Student: The target is EspL, the ESX-1 secretion-associated protein from Mycolicibacterium: MTEQQFPQHPRVTETMDLINHAMALYDRLIEAQNTNSTTATDSTKTVAVTVNHFRWLTGVWIAPGTRTIGAAAFNKRLAEALANANALAQESADAIEAEHTRELDIAQRKVEEMVARYEGAPPSAVSAPVALPTLPTATPAASNDRW

The starting nanobody, numbered sequentially, is: QVQLVESGGGSVQAGGSLRLSCAASGNTSNILMMGWFRQAPGKEREGVAALIDIDGKTYYADSVKGRFTVSLDNAKNTVYLQMNSLKPEDTALYYCAAARFFVKYNPLLEAIIKYWGQGTQVTVSA

Backbone model:
């Protein structure tokens, strides 16, 4: 067994690139959540409200001609739009997380395929992870938790 | 609660045009965004185009930008996809989609879609 200088092996470089990609996906998730906003309307679709990830009101939109309905009707529509925006804000955050989880799973599958190549094992039909089996927005459990 | 029914699919030669329609019925008061997704054989479903109901803003996948146009007829709750300059790689099953909210970082995100249509086939021959 000969001890010698350990040059940078191509697998080390490729592994570091894949790890850095996975870390970048986490950074993108954090940025996507921190810059996300949720917009919802009242049932007449004449008032819309936008809230940020802190549920702070950041925007109001009013359809042309709506201002003639009077203050009481406007206030009711605004309150409805705000309630809808708050209710959907968690679903919006969950959708962003679900998509980034899918991207992370894809990145992990590429690492597994790289490891299989360097170990000489052929890739198997089950070595490639499939997409996440369930998106959170297809199940109302999270929305029930927001009551 | 909401049903989406697509129509207008078919076969066309490359360079041709097709217009897809999607009629929404039921309680659409909660729908903020309508759009189109497609799935080619052996591929994952991908977003094509979306339109925000209240202000008419539109979003497109890069692969279709400039060739496809999404529009909405509010009176009929019908969203359209005008597909021009069609290519063989546009061959896919096209789905109408509707969502209750909009995610700014990716308006074509499948995870936000609440309602799907049955799909209509578009085939583009060389």
């Amino acid at each position: 067994m000969t001890e010698q200088q350990f040059p940078q092996h191509p697998r080390v470089t490729e592994t570091m690139d894949l790890i850095n990609h996975a870390m970048a996906l986490y950074d993108r998730l954090i940025e996507a959540q921190n810059t996300n906003s949720t917009t919802a309307t009242d049932s007449t679709k004449t008032v819309a409200v936008t809230v940020n990830h802190f549920r702070w009101l950041t925007g109001v939109w009013i359809a042309p001609g709506t201002r003639t309905i009077g203050a009481a009707a406007f206030n009711k529509r605004l309150a409805e739009a705000l309630a809808n925006a708050n209710a959907l804000a968690q679903e919006s955050a969950d959708a962003i997380e679900a998509e980034h989880t899918r991207e992370l799973d894809i990145a992990q599958r590429k690492v597994e395929e790289m490891v299989a190549r360097y170990e000489g094992a052929p890739p198997s039909a089950v070595s490639a992870p499939v997409a996440l089996p369930t998106l959170p927005t297809a199940t109302p459990a999270a929305s029930n938790d927001r009551w | 609660q909401v049903q989406l029914v697509e129509s207008g699919g078919g076969s066309v030669q490359a360079g041709g045009s097709l217009r897809l329609s999607c009629a929404a019925s039921g309680n659409t008061s909660n729908i903020l965004m309508m759009g189109w997704f497609r799935q080619a054989p052996g591929k994952e479903r991908e977003g094509v185009a979306a339109l925000i109901d209240i202000d008419g803003k539109t979003y497109y996948a890069d692969s279709v930008k400039g060739r496809f146009t999404v529009s909405l007829d509010n009176a009929k709750n019908t969203v359209y996809l005008q597909m021009n300059s069609l290519k063989p790689e546009d061959t896919a099953l096209y789905y109408c989609a509707a969502a209750r909210f909009f995610v700014k970082y990716n308006p074509l995100l499948e995870a936000i879609i609440k309602y799907w249509g049955q799909g209509t086939q578009v085939t583009v021959s060389a």

Tutor: All structures and effects on binding here come from computer prediction rather than laboratory measurement.

Student: Would a candidate with binder swaps I54T, V103I and Y105F be predicted to bind better or worse than the start?

Tutor: Far worse, so the start remains our template, the best design so far. Originally, I54 in CDR2 rests on the target's T41 and W61, while in CDR3, V103 meets target I96 and Y105 meets target A32 and H100. The candidate has no reliable pose, and no single swap can be blamed.

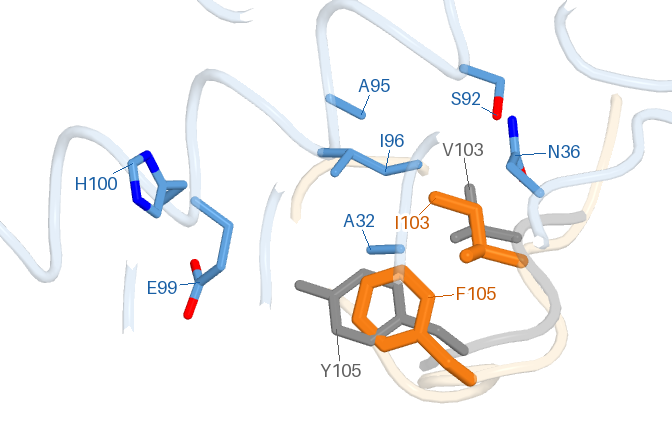
Y105F and V103I near target A32, I96 and H100, with old side chains gray, new ones orange and target residues blue. The close-ups each come from a single predicted structure, whose polar contacts are dashed; the discussion ignores those that don't recur across predictions.

Student: Do L32F, Y105E and L109F together tend to improve or spoil predicted binding?

Tutor: They tend to spoil it. In the template, L32 in CDR1 lies against target T39, and L109 in CDR3 against target A95 and E99. Glutamate at 105 might repel that E99, but without a trustworthy pose this is conjecture.

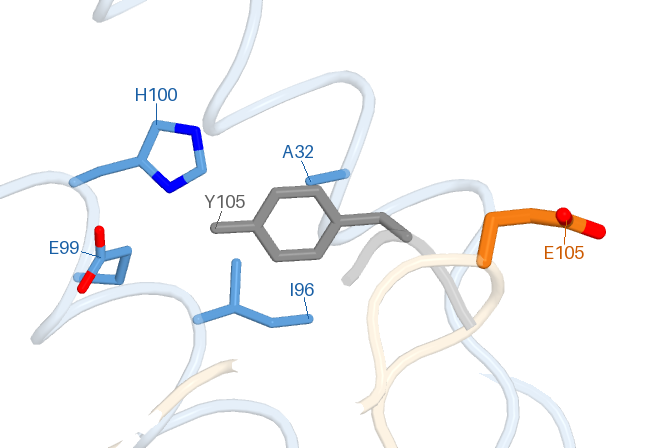
Y105E laid onto the earlier design's pose, near target A32, I96, E99 and H100.

Student: How is the computed favourability of binding affected by R100P, F101L and A111G?

Tutor: It drops sharply, leaving no dependable pose. In the template's CDR3, R100 forms a salt bridge with target E91, F101 covers target L88, E91 and S92, and A111 touches target A95. Proline cannot make that bridge, and both it and glycine could reshape the loop.

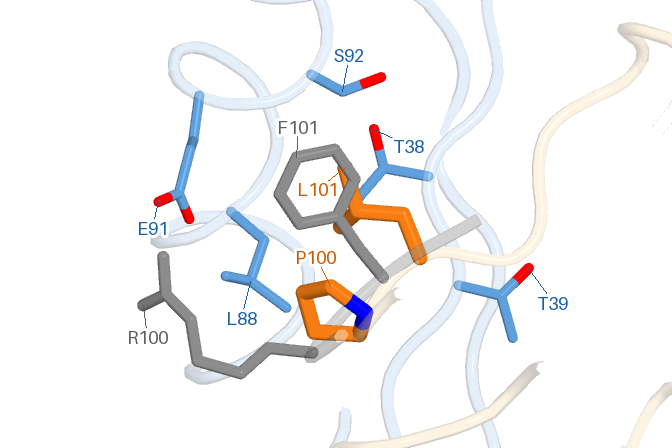
F101L and R100P near target L88, E91 and S92.

Student: Could F102W, K104S and L109F cost the binder some of its predicted grip?

Tutor: No, it tightens greatly, and this becomes the template. F102 and K104 only grazed the target. Now W102 and S104 hydrogen-bond backbone to backbone with target T39 and S37, respectively, and S104 adds further bonds to S37 and N36. F109 extends its packing to target I96. Pairing with the target's exposed strand plausibly helps, though the swaps share the credit.

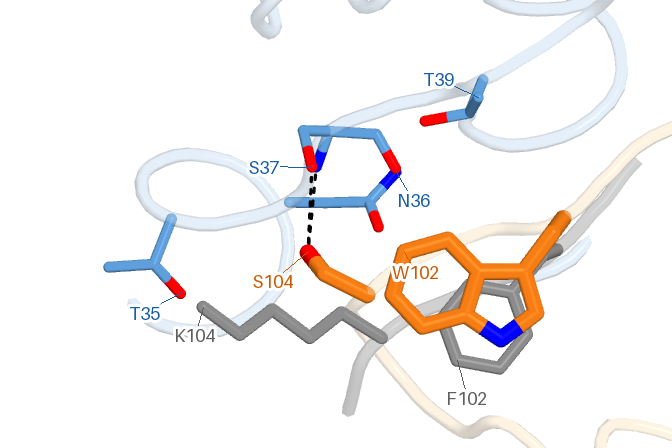
K104S and F102W beside target N36, S37 and T39.

Student: Do S29Y, I31T and F101M push the expected affinity up or down?

Tutor: Far down. In the template's CDR1, S29 brushes target S43 and K45, and I31's backbone bonds to K45, while F101 sits on target T38, L88 and E91. No convincing pose emerges to show which change matters.

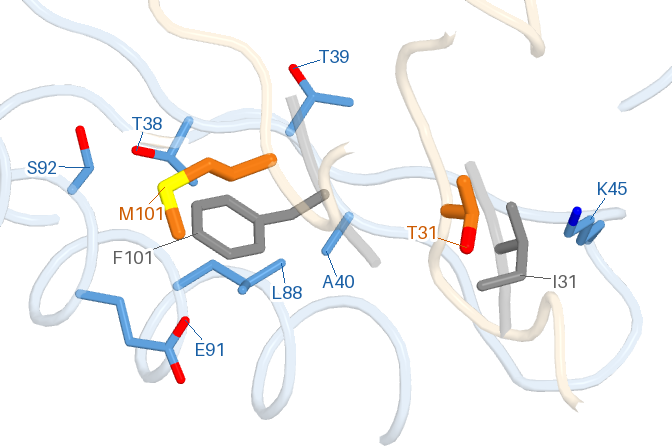
F101M and I31T with target T38, K45, L88 and E91.

Student: If we swap in V103S, does the modelled binder hold on any differently?

Tutor: Yes, it holds on better, and we carry it forward. Valine leaned on target T38, whereas serine hydrogen-bonds to target N36 and S92. Two neighbouring contacts with N36 disappear, but a small hydroxyl group seems to suit this polar spot.

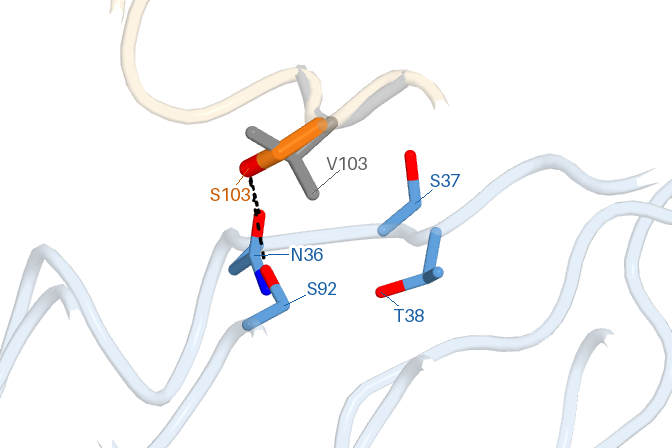
V103S among target N36, T38 and S92.

Student: Would S104R be predicted to bind better or worse than the template?

Tutor: Far worse, with no credible pose. Serine makes several hydrogen bonds to target S37. Arginine, like the original lysine, is probably too long for such a close approach to the strand.

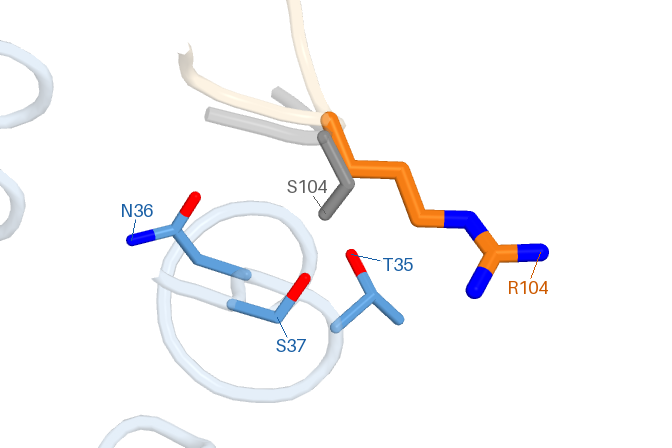
S104R beside target T35, N36 and S37.

Student: Do R100K and W102N improve or spoil modelled binding?

Tutor: They spoil it badly. Lysine keeps the charge but loses the salt bridge to target E91, and merely skims target L88. N102 preserves the backbone bond to target T39. The lost bridge is the visible suspect, though removing tryptophan's bulk may also matter.

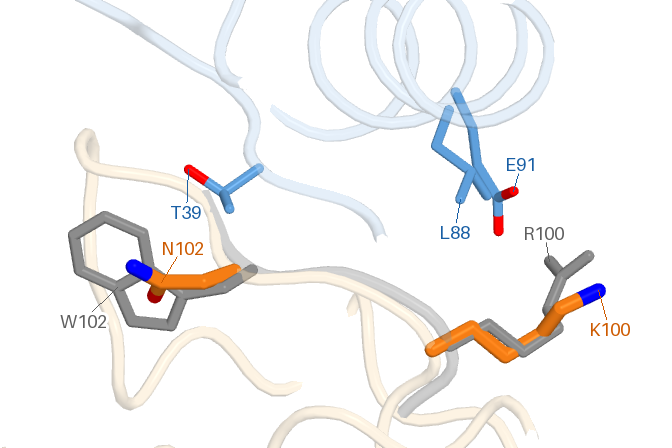
W102N and R100K near target T39, L88 and E91.

Student: What happens to the computed favourability of binding with S103G, Y105T and F109Y?

Tutor: It falls steeply, and the pose is uncertain. Glycine removes the hydroxyl that bonded to target N36 and S92. Threonine lacks the reach of Y105, which spans target A32, I96, E99 and H100. F109Y adds polarity where the ring meets target A95 and I96. Any could contribute.

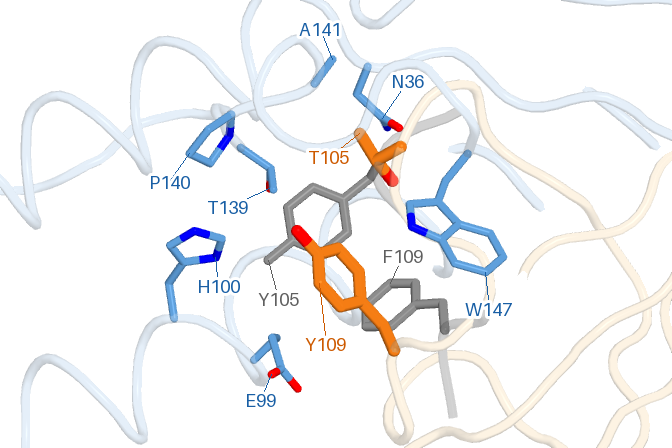
Y105T and F109Y with target residues including N36, E99 and H100.

Student: Could S103G alone cost some predicted grip?

Tutor: Yes, a great deal. The bonds to target N36 and S92 vanish, the pose shifts, and binder Y105 loses its bonds to target N36 and E99. A new salt bridge from binder E44 to target R109 fails to compensate. Serine apparently helps hold the loop in place.

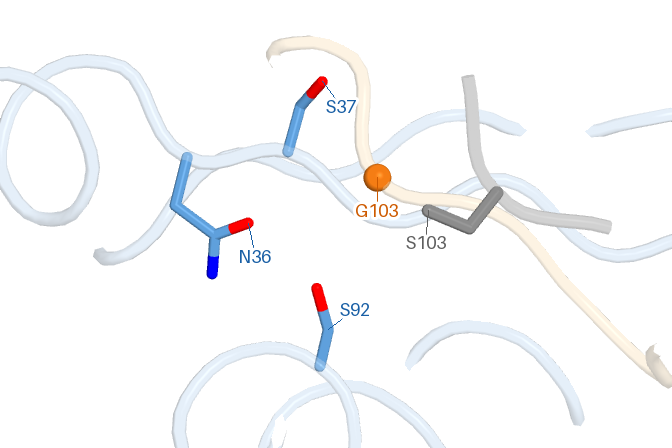
S103G near target N36, S37 and S92.

Student: Which way do R100T, S103T and S104D push the expected affinity?

Tutor: Well down. T103 keeps serine's hydrogen bonds, and D104 retains bonds to target S37's backbone but loses the one to its side chain. T100 gives up the salt bridge to target E91, and binder L32 leaves target T39. This again suggests the arginine matters, without isolating it.

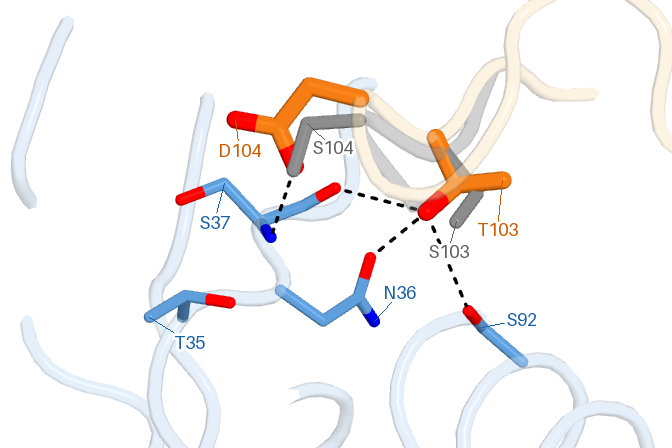
S103T and S104D beside target N36, S37 and S92.

Student: With I31E and F109H, does the modelled hold change?

Tutor: Yes, it weakens severely, and no pose is reliable. I31 bonded to target K45 through its backbone, and F109 covered target A95 and I96. More polar histidine may suit that greasy patch poorly, but its effect cannot be separated from the glutamate's.

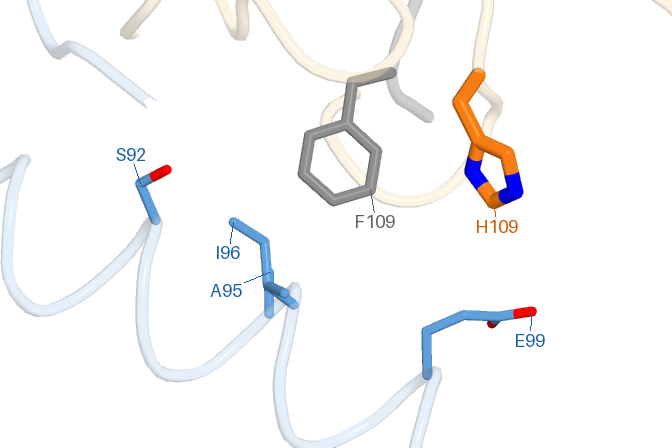
F109H near target A95, I96 and E99.

Student: Would I31L with F109Y be predicted to bind better or worse?

Tutor: Far worse. L31 keeps the backbone bond to target K45. Y109 keeps the ring's packing, adds a bond to target A95's backbone and reaches target E99, while binder Y105 loses its contacts with E99. The tyrosines may compete for room, though the contacts hardly explain so large a drop.

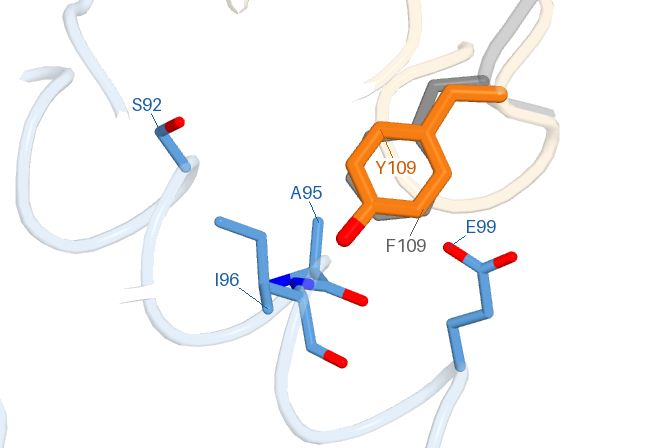
F109Y against target A95, I96 and E99.

Student: Does L32F by itself improve or spoil predicted binding?

Tutor: It seems to do neither, so the template keeps leucine. The ring extends the contact from target T39 to A40 and T41, suggesting there is room here but little reward for filling it.

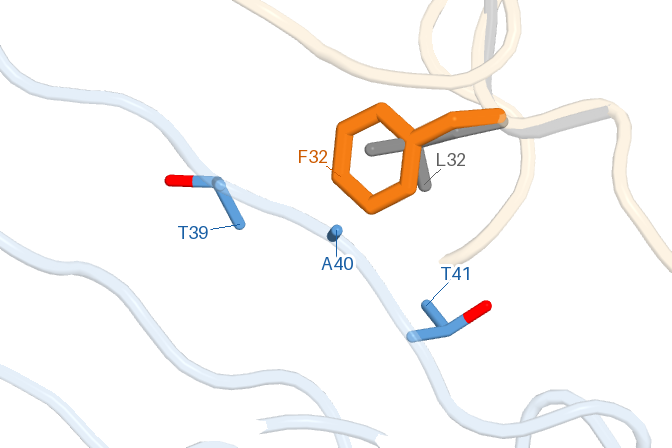
L32F along target T39, A40 and T41.

Student: How does Y105F alone affect the computed favourability of binding?

Tutor: It goes down a long way. Phenylalanine still rests on target A32 and I96 and keeps the backbone bond to target N36, but loses the hydrogen bond to target E99 and the packing against E99 and H100. Tyrosine's hydroxyl appears valuable at this polar edge.

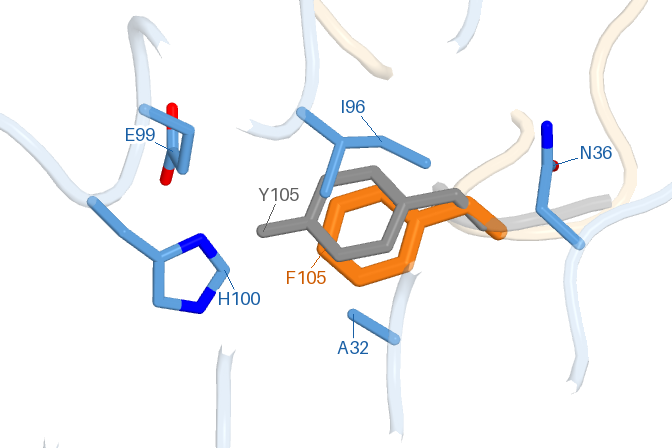
Y105F among target A32, N36, I96, E99 and H100.

Student: Could I31M and F101W loosen the predicted grip?

Tutor: Yes, considerably. M31 retains the backbone bond to target K45. W101 stays on target L88 and S92 but loses T38 and E91, which phenylalanine touched. The larger ring may fit badly, although methionine could share the blame.

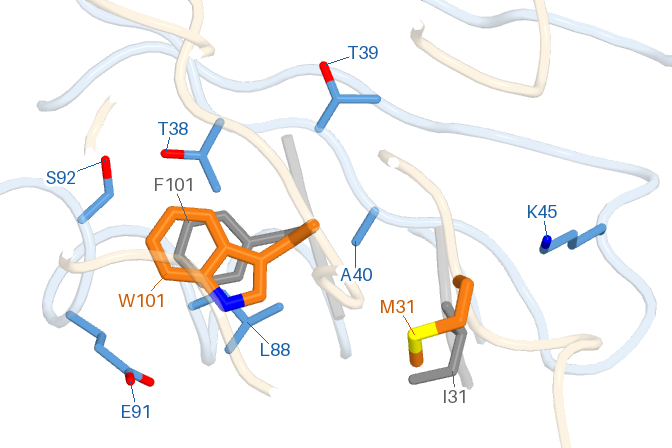
F101W and I31M with target T38, K45, L88 and S92.

Student: Does I31K send the expected affinity up or down?

Tutor: Down. The backbone bond to target K45 survives, but the new lysine puts a positive charge close to that residue's own, so repulsion is a likely cause.

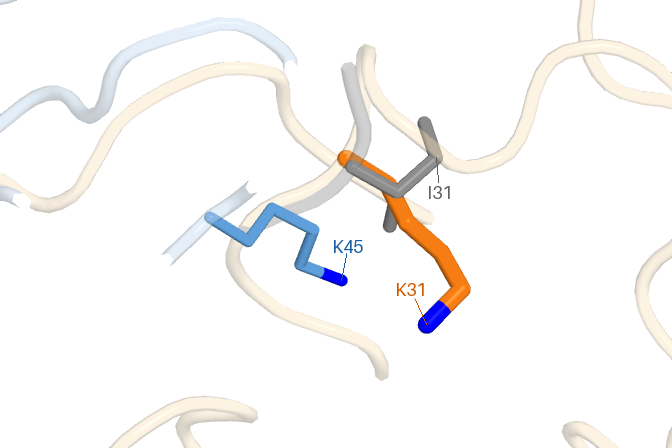
I31K beside target K45.

Student: If we swap in I52M and F101L, does the modelled binder hold on any differently?

Tutor: Yes, it holds on better and becomes the template. In CDR2, I52 had no steady contact, and M52 just brushes target T39. L101 keeps target T38 and L88 but releases E91 and S92. Binder Y105 gains packing on target N36 yet loses its contacts with E99, and binder S103 loses its bond to target S92. These contacts leave the gain unexplained, and neither swap is isolated.

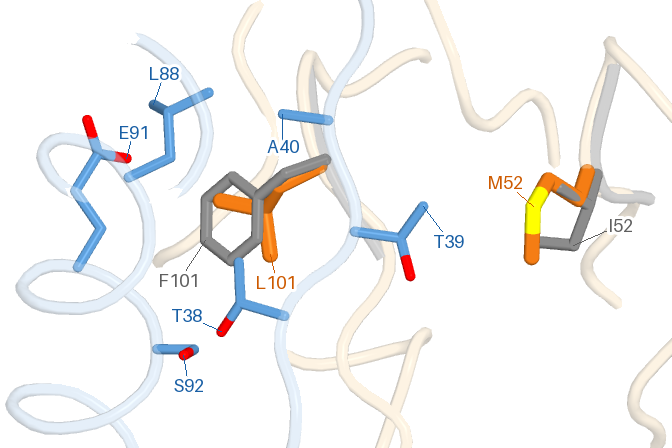
F101L and I52M near target T38, T39 and L88.

Student: Which design is best overall?

Tutor: That last candidate, carrying I52M, F101L, F102W, V103S, K104S and L109F. It has a confidently modelled interface and is predicted to bind far better than the start: QVQLVESGGGSVQAGGSLRLSCAASGNTSNILMMGWFRQAPGKEREGVAALMDIDGKTYYADSVKGRFTVSLDNAKNTVYLQMNSLKPEDTALYYCAAARLWSSYNPLFEAIIKYWGQGTQVTVSA

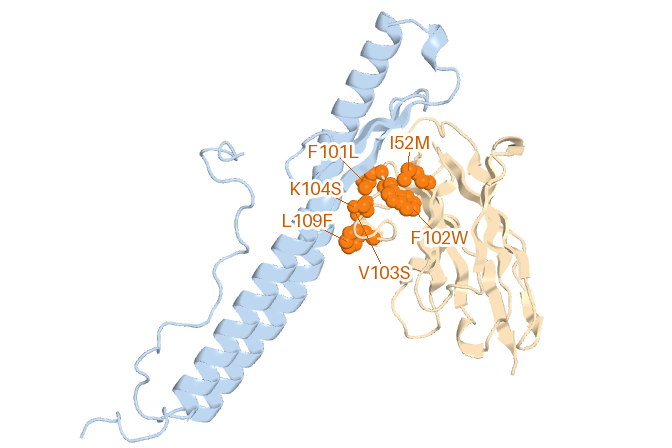
The final complex, target pale blue and binder pale orange, with side chains that differ from the start as orange spheres.

Student: So what does this target want from a binder?

Tutor: The predictions favor a CDR3 that pairs with the target's S37 to T39 strand, using the backbones of binder W102 and S104, with small hydroxyl side chains at 103 and 104 bonding to target N36 and S37. Along the target's helices, they favor arginine at binder 100 for target E91, a medium-sized hydrophobe at 101 for target L88, and phenylalanine at 109 for target A95 and I96. Tyrosine is preferred at 105, over target A32 and I96, even though its bond to E99 is absent from the final model. Target K45 takes backbone bonds from binder T28 and I31 and a salt bridge from binder D53.

The clearest things to avoid are lysine at binder 31, glycine at 103, arginine at 104 and phenylalanine at 105. Replacing R100 or F109 also fares poorly, though only combined swaps show this. Extra contacts alone do not guarantee better predicted binding.